# Mutating a minibinder against a DUF4364 protein

The target was a DUF4364 domain-containing protein from Pseudobutyrivibrio, and the sequence used may represent just one domain of it. The binder was a 76-residue minibinder.

Target sequence: MAEPTMIYKITILELLHRSGFPLSNSQITDFFLEGDLTDYFTAQQAISDDEDAGLIKSVTNHNNTTYSITDEGNKTLELFKEKITPALSKDINKYLKANSISMKEENSYKATYFKADRGGYVVQLRITENEVPTIDVSFHVGSKEIAETLCNNWKVKAQEVYDSLLDILMN

Starting binder sequence: DPKWKDFEINEKDFSRFAKALKGKKVKYPNFKERFKNNGTLYMTKQTFDELVKLAEKSPKVAEKILKDFENYKKSQ

A model of the two together, with the target as the first chain:
Amino acid sequence: MAEPTMIYKITILELLHRSGFPLSNSQITDFFLEGDLTDYFTAQQAISDDEDAGLIKSVTNHNNTTYSITDEGNKTLELFKEKITPALSKDINKYLKANSISMKEENSYKATYFKADRGGYVVQLRITENEVPTIDVSFHVGSKEIAETLCNNWKVKAQEVYDSLLDILMN
Amino acid sequence: DPKWKDFEINEKDFSRFAKALKGKKVKYPNFKERFKNNGTLYMTKQTFDELVKLAEKSPKVAEKILKDFENYKKSQ
Repeated sequence: MAEPTMIYKITILELLHRSGFPLSNSQITDFFLEGDLTDYFTAQQAISDDEDAGLIKSVTNHNNTTYSITDEGNKTLELFKEKITPALSKDINKYLKANSISMKEENSYKATYFKADRGGYVVQLRITENEVPTIDVSFHVGSKEIAETLCNNWKVKAQEVYDSLLDILMN
Repeated sequence: DPKWKDFEINEKDFSRFAKALKGKKVKYPNFKERFKNNGTLYMTKQTFDELVKLAEKSPKVAEKILKDFENYKKSQ
């Protein structure tokens, strides 16, 4: 094949997206070769095509070039994410895990509230990373409006709250 | 097509690649002869170094690289 297919270009975007940090040319290429998805030259062409289109960017530190997904790459991935089959998705996760490459963790920012037996409201705020709870906080508040405000802001501010608490407690 | 063209593999770089594959006990007969005969393929020196890293990681990947290079040369 003289030109890489669109699926290989989208696969590179997904691989970088899930990693959440830059990958080297050899790490990206190894995924394709180890899984026998395509040949070396098609894999290299797909990387080049993504870079030329501005979907990934490279940084070279003397002997090591790494690639990361750009904002335009993320937008493109969102448009074509359905082309990644469940089997391919599973292979990506297996590769990242087997090679000790960090994966971007799927955070679940959960917030609920309910009336307390003694009056007021109990608000429960959680972050779950890969189904493991990392923080679980309860607040007793006097009004439904406050409970709703905490729940709504949690989805936007949860990561900042977690980072701040950790920083305060460790210093 | 830009990043993988135009670096002639010299004997030193070929020896590094062959050494990496030899340590993985590659069973491809005439490997050195085949790669040297296909040594008119061009790549950047950085790309060649990354290729060596790939070959050192796995005998399966090393064999696939050799096959891919042979197929590429035939399509020229």

The site on the target combined a helical stretch from Asn25 to Glu34, a loop carrying Asp36 and Asp39, the aromatic pair Tyr40 and Phe41, and a strand bearing Thr65. The starting binder faced it mainly with helices 3 and 4. All structures and binding outcomes described here came from computation, not from laboratory experiments.

Each mutant was built on the best design so far, the incumbent, and compared with it. Mutations always refer to the binder. They came in groups, so an outcome belonged to the whole group.

## Helix 4 and its surroundings

K3Q+K57I+I65L+Y72E came out behind the starting design in the prediction. Binder Lys57 had formed a salt bridge with target Asp30 and a hydrogen bond with Asn99, and an isoleucine side chain could make neither. Binder Ile65 had rested on target Leu33, and Tyr72 on Phe41, while Lys3 had no regular partner. Glutamate at 72 put an acid near target Asp39, a plausible liability, but the mutant could not be placed reliably, so its contacts were unknown.

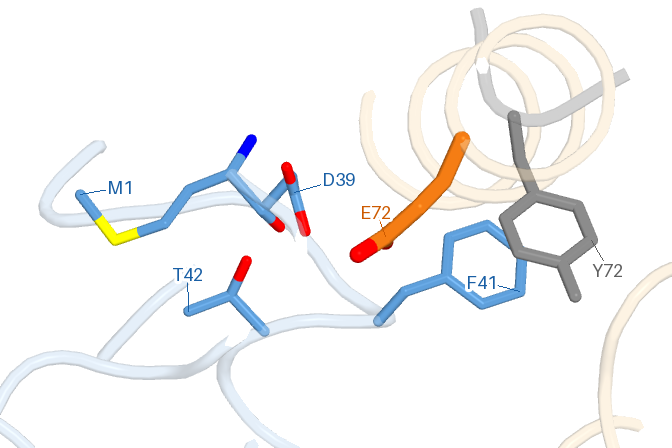
Y72E is overlaid on the earlier pose near target Asp39, Phe41 and Thr42, with the old side chain gray, the new one orange and target residues blue. The close-ups each come from a single predicted structure, whose polar contacts are dashed; some don't hold up in repeat predictions, and the text doesn't count them.

Predicted affinity was also lower for D1N+Q46R+K64A+Y72R, whose binding mode was uncertain. Binder Asp1 had only grazed the target, but Gln46 had hydrogen-bonded to target Thr65. Binder Lys64 had laid its chain against target Leu33 and bonded to both Asp36 and the Thr38 backbone, all probably beyond alanine's reach. Position 72 again lost its ring.

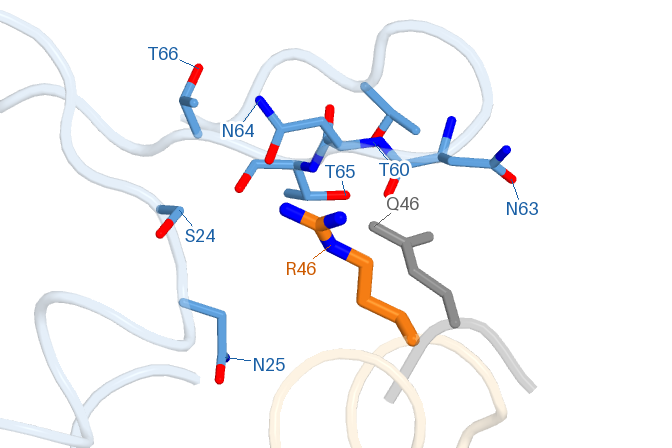
Q46R is overlaid on the earlier pose near target Asn25, Asn64 and Thr65.

K3R+V61A+K64A+F69H was inferior by the score and yielded no dependable complex. Binder Val61 and Lys64 had both covered target Leu33, so two alanines probably left that leucine more exposed. Binder Phe69 had lain against target Tyr40 and Phe41, and histidine offered a smaller, more polar ring. K3R kept the charge at a position outside the interface.

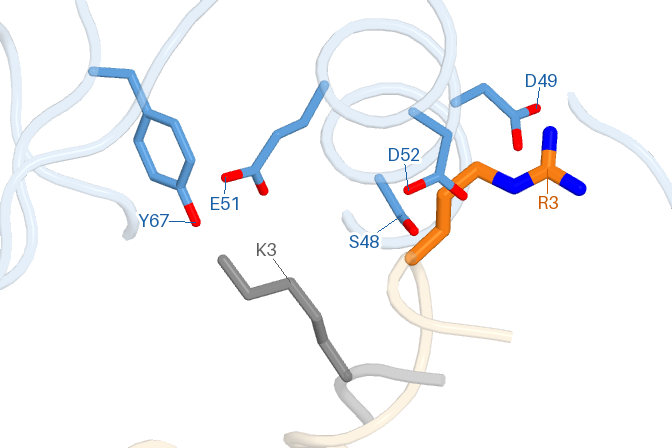
K3R is overlaid on the earlier pose near target Asp49, Glu51 and Asp52.

The combination D1W+K60Q+F69M+Y72I was predicted to be harmful. It removed both binder rings facing target Phe41 and changed Lys60, which had hydrogen-bonded to the backbone of target Glu34. Methionine and isoleucine are hydrophobic but lack the flat faces that fit well against aromatic rings. With no settled pose, any contribution from the new binder Trp1 could not be judged.

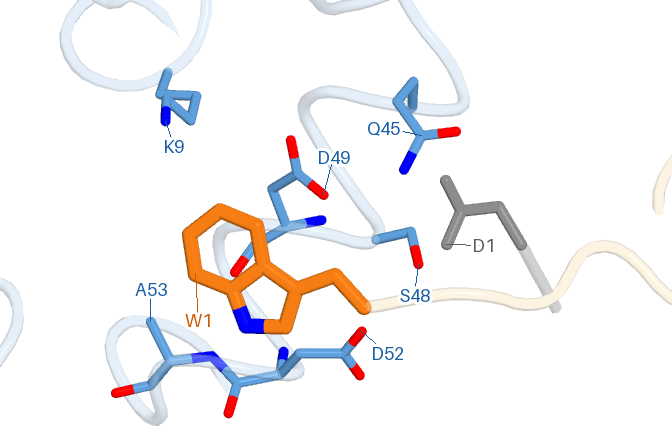
D1W is overlaid on the earlier pose near target Gln45, Ser48 and Asp49.

K57A+V61I+F69L+Y72H likewise fell behind in the prediction. Alanine gave up binder Lys57's bonds to target Asp30 and Asn99, isoleucine added bulk against target Leu33 and Glu34, and both partners of target Phe41 changed again. No trustworthy arrangement emerged to separate these effects.

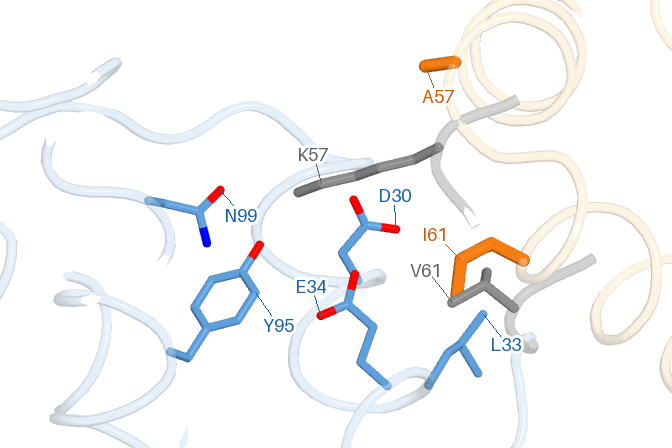
V61I and K57A are shown with target Asp30, Leu33, Glu34 and Asn99.

For K53S+K57M+K64Q+Y72F, predicted affinity was lower and the placement unresolved. Binder Tyr72 lost only its hydroxyl, and Lys53 had made no lasting contact. However, the mutant shed three positive charges, including the partners of target Asp30 and Asp36, which may have weakened its attraction to this acidic surface.

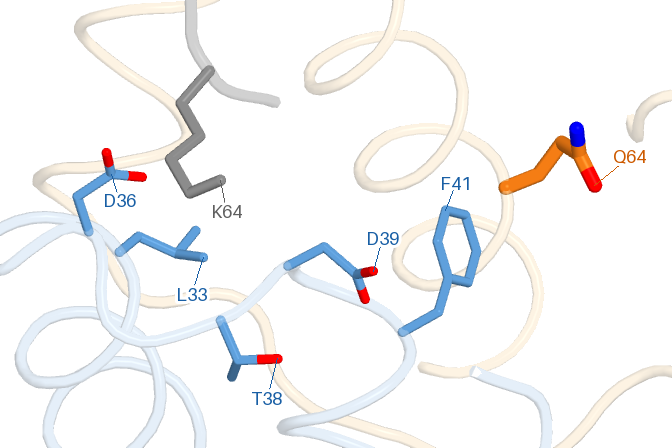
K64Q is overlaid on the earlier pose near target Leu33, Asp36 and Thr38.

## Helix 3 and the surface around target Thr29

Q46A+L54I+K67E+D68A proved inferior by the score, with no reliable pose. Binder Leu54 had nestled against target Ser26, Thr29 and Asp30, and isoleucine branches closer to the backbone, so it might fit differently. The alanines removed the binder side chains that had hydrogen-bonded to target Thr65 and the Tyr40 backbone. Binder Lys67 had lacked a stable partner.

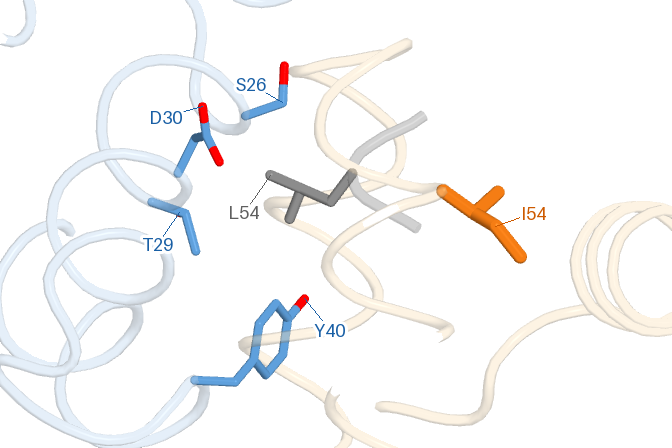
L54I is overlaid on the earlier pose among target Ser26, Thr29, Asp30 and Tyr40.

The prediction put E50S+L54Q+K64M+Y72W behind the incumbent. Serine shortened binder Glu50, which had leaned on target Asn25, and glutamine made position 54 polar. Methionine could in principle still cover target Leu33 but could not form a salt bridge with Asp36, while tryptophan enlarged the ring facing Phe41. The model could not position this mutant with confidence.

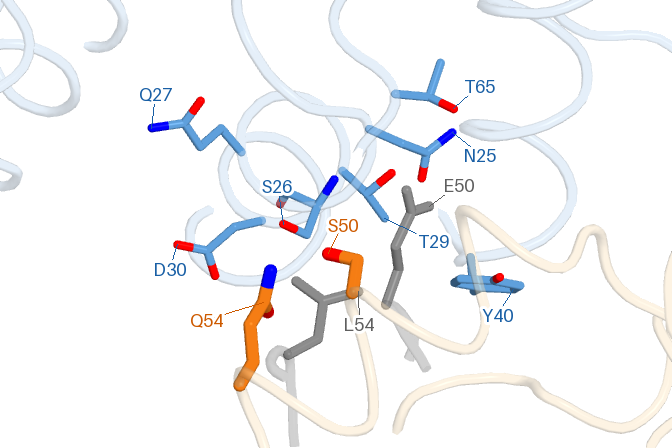
L54Q and E50S are overlaid on the earlier pose near target Asn25, Ser26, Thr29 and Asp30.

P2H+W4N+L54H+F69Y was predicted to be harmful, and its docking remained doubtful. Binder Pro2 and Trp4 had contributed little or no contact. Histidine at 54 and an added hydroxyl at 69 made two packed positions more polar and altered their shapes, which may have spoiled the fit near target Thr29 and Tyr40.

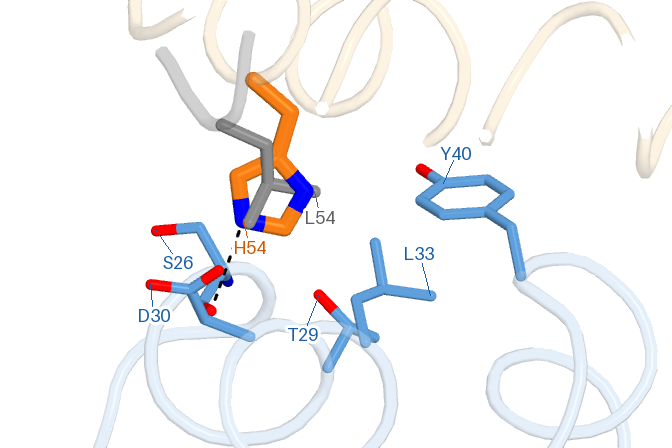
L54H is shown with target Ser26, Thr29, Asp30 and Tyr40.

## The binder's loops and the target's aromatic pair

P2L+K24Q+K36G+N38D came out ahead in the prediction. None of the four original residues had held a steady contact. The new binder Leu2 settled against target Gln44, and binder Glu50, though unchanged, gained a hydrogen bond to target Ser26. Leucine's longer side chain and freer backbone may have helped the N-terminus reach the target. The other three positions stayed out of the interface, so contacts did not reveal their role. This mutant became the incumbent, and all four mutations were carried forward.

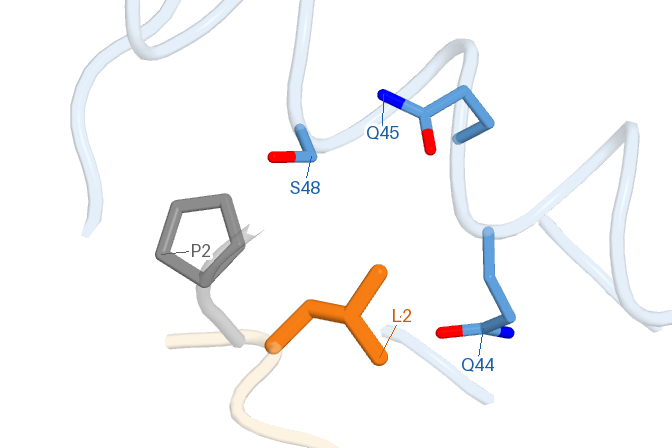
P2L is shown near target Gln44, Gln45 and Ser48, with the old binder laid onto the new pose.

L54I+D68N+F69L+Y72Q was far inferior to the new incumbent by the score and lacked a credible pose. Binder Leu54 by then also touched target Tyr40, as did Asp68 and Phe69, while Phe69 and Tyr72 met Phe41. All four mutations thus fell around the target's aromatic pair. Removing two rings, reshaping the leucine and neutralizing a hydrogen-bond acceptor probably disrupted that patch.

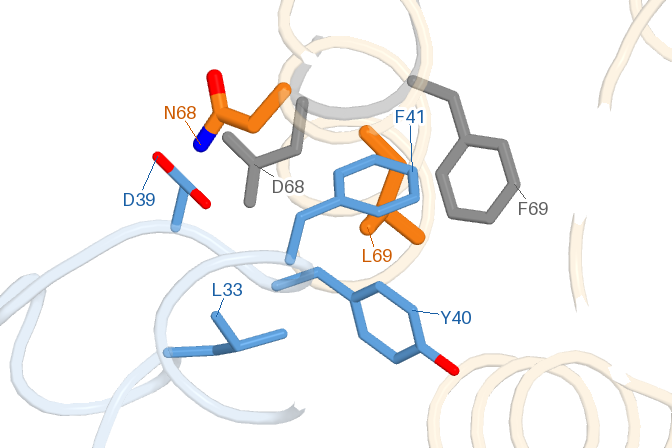
D68N and F69L are overlaid on the earlier pose near target Leu33, Asp39, Tyr40 and Phe41.

With F7S+F14L+Y28P+L41I, predicted affinity was much higher. Again, none of the replaced residues had been in regular contact. Binder Ile41 now packed against target Phe41, while Ser7, Leu14 and Pro28 remained away from the interface. Elsewhere, binder Met43 reached target Tyr40, Ser58 hydrogen-bonded to Glu34, and Lys60 lay against Glu34. Binder Leu2 now sat on target Phe41, which binder Trp4 no longer touched.

The salt bridges from binder Lys57 to target Asp30 and from Lys64 to Asp36 disappeared, suggesting that neither was essential. Replacing three aromatic residues may have adjusted the binder's own fold and let its loops cover the target's rings more fully, though no mutation was isolated. This mutant took over as the incumbent, with all four changes retained.

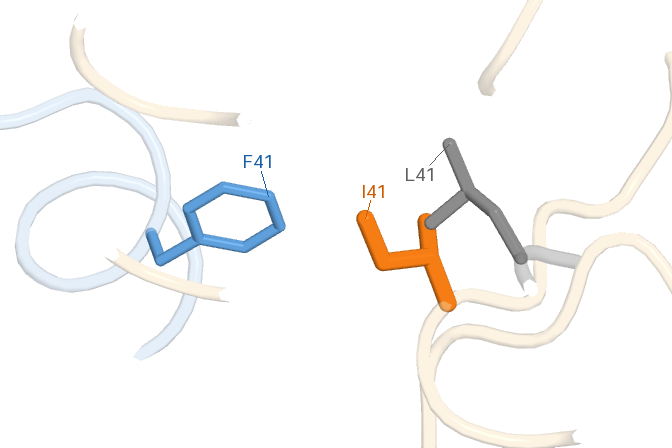
Binder mutation L41I is shown beside target Phe41.

## The polar contacts and adjoining packing

E50R+K53R+V61R+D68N finished far behind in the prediction. Binder Glu50 had hydrogen-bonded to both the side chain and backbone of target Ser26, and arginine could not take over as an acceptor. Another arginine replaced the compact Val61 beside target Leu33. Asparagine altered binder Asp68's link to the Tyr40 backbone, while Lys53 had merely brushed the target. No convincing complex formed, and added positive charge alone was evidently not enough for this acidic site.

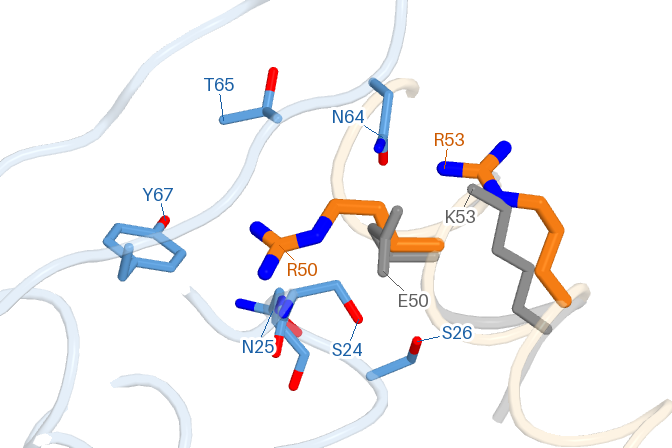
E50R and K53R are overlaid on the earlier pose near target Asn25, Ser26 and Asn64.

L2E+M43K+Q46A+K64G was predicted to be strongly harmful, and the binder shifted on the target. Binder Glu2 lost leucine's contact with target Phe41, and Lys43 only skimmed Phe41 where methionine had covered Tyr40. Binder Ala46 lost the bond to target Thr65, and Gly64 no longer reached Leu33. Binder Lys45 met target Ser48, and Lys57 regained its bonds to Asp30 and Asn99, but these gains apparently could not offset the lost packing.

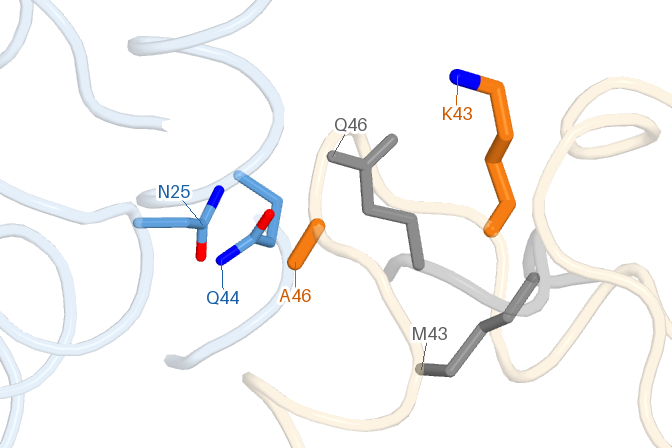
Q46A and M43K are shown with target Asn25 and Gln44, with the old binder laid onto the new pose.

Predicted affinity was far lower for Q46E+K60F+V61A+F69L, whose placement was unreliable. Binder Lys60 had been bonding to the backbone of target Glu34 and forming a salt bridge with Asp36, both impossible for a phenylalanine side chain. Alanine and leucine probably thinned the packing on target Leu33 and the aromatic pair, and glutamate removed the hydrogen-bond donor facing target Thr65.

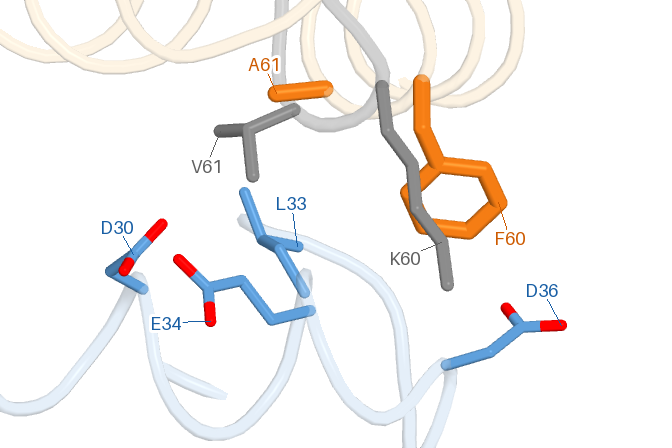
K60F and V61A are shown with target Asp30, Leu33, Glu34 and Asp36.

K53D+L54R+K60R+V61A was greatly inferior by the score and had no well-defined pose. Binder Arg60 kept its charge, but Asp53 reversed one at the rim. Arginine put a long, charged chain where binder Leu54 had fitted between target Thr29 and Tyr40, and alanine again offered less to target Leu33. Poorer central packing was a plausible cause.

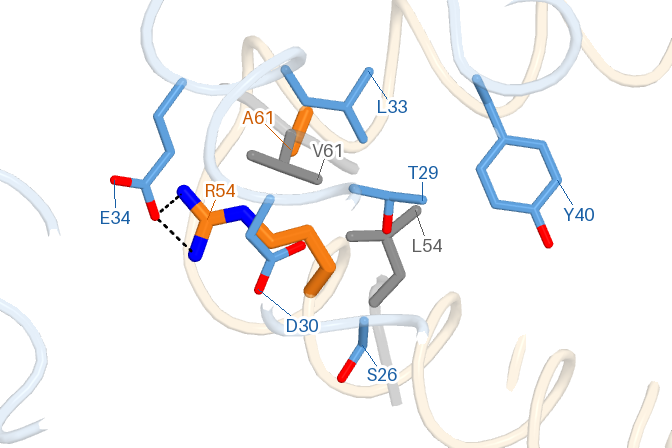
L54R and V61A are shown with target Thr29, Asp30, Leu33, Glu34 and Tyr40.

## What the target wants from a binder

The best design overall carried P2L+F7S+F14L+K24Q+Y28P+K36G+N38D+L41I. It was far superior to the start by the score, and its interface was predicted with confidence.

Final binder sequence: DLKWKDSEINEKDLSRFAKALKGQKVKPPNFKERFGNDGTIYMTKQTFDELVKLAEKSPKVAEKILKDFENYKKSQ

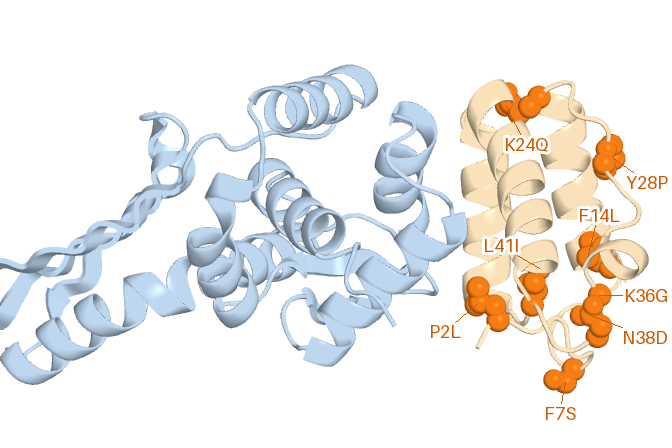
The final complex is shown with the target pale blue, the binder pale orange and the side chains that differ from the start as orange spheres.

The predictions favored broad hydrophobic coverage of target Tyr40 and Phe41. The binder supplied it with aromatic Phe69 and Tyr72, aliphatic Leu51 and Leu54, and the loop residues Leu2, Ile41 and Met43. Binder Leu54 also fitted against target Thr29, while Val61 and the chain of Lys64 covered target Leu33.

Around this core, the favored design offered hydrogen-bond acceptors, binder Glu50 for target Ser26 and Asp68 for the Tyr40 backbone. It also paired binder Gln46 with target Thr65, Ser58 with Glu34, and a positively charged Lys60 with Glu34 and Asp36.

The predictions argued against charging, shrinking or reshaping the packed positions, especially binder 54, 61, 69 and 72, and against trading packing for salt bridges. Every mutant that touched those four positions fell behind, although always with other mutations alongside, so no single residue was shown to be indispensable. Both predicted gains came from keeping the contacts of helices 3 and 4 unmutated and varying the loops and scaffold around them.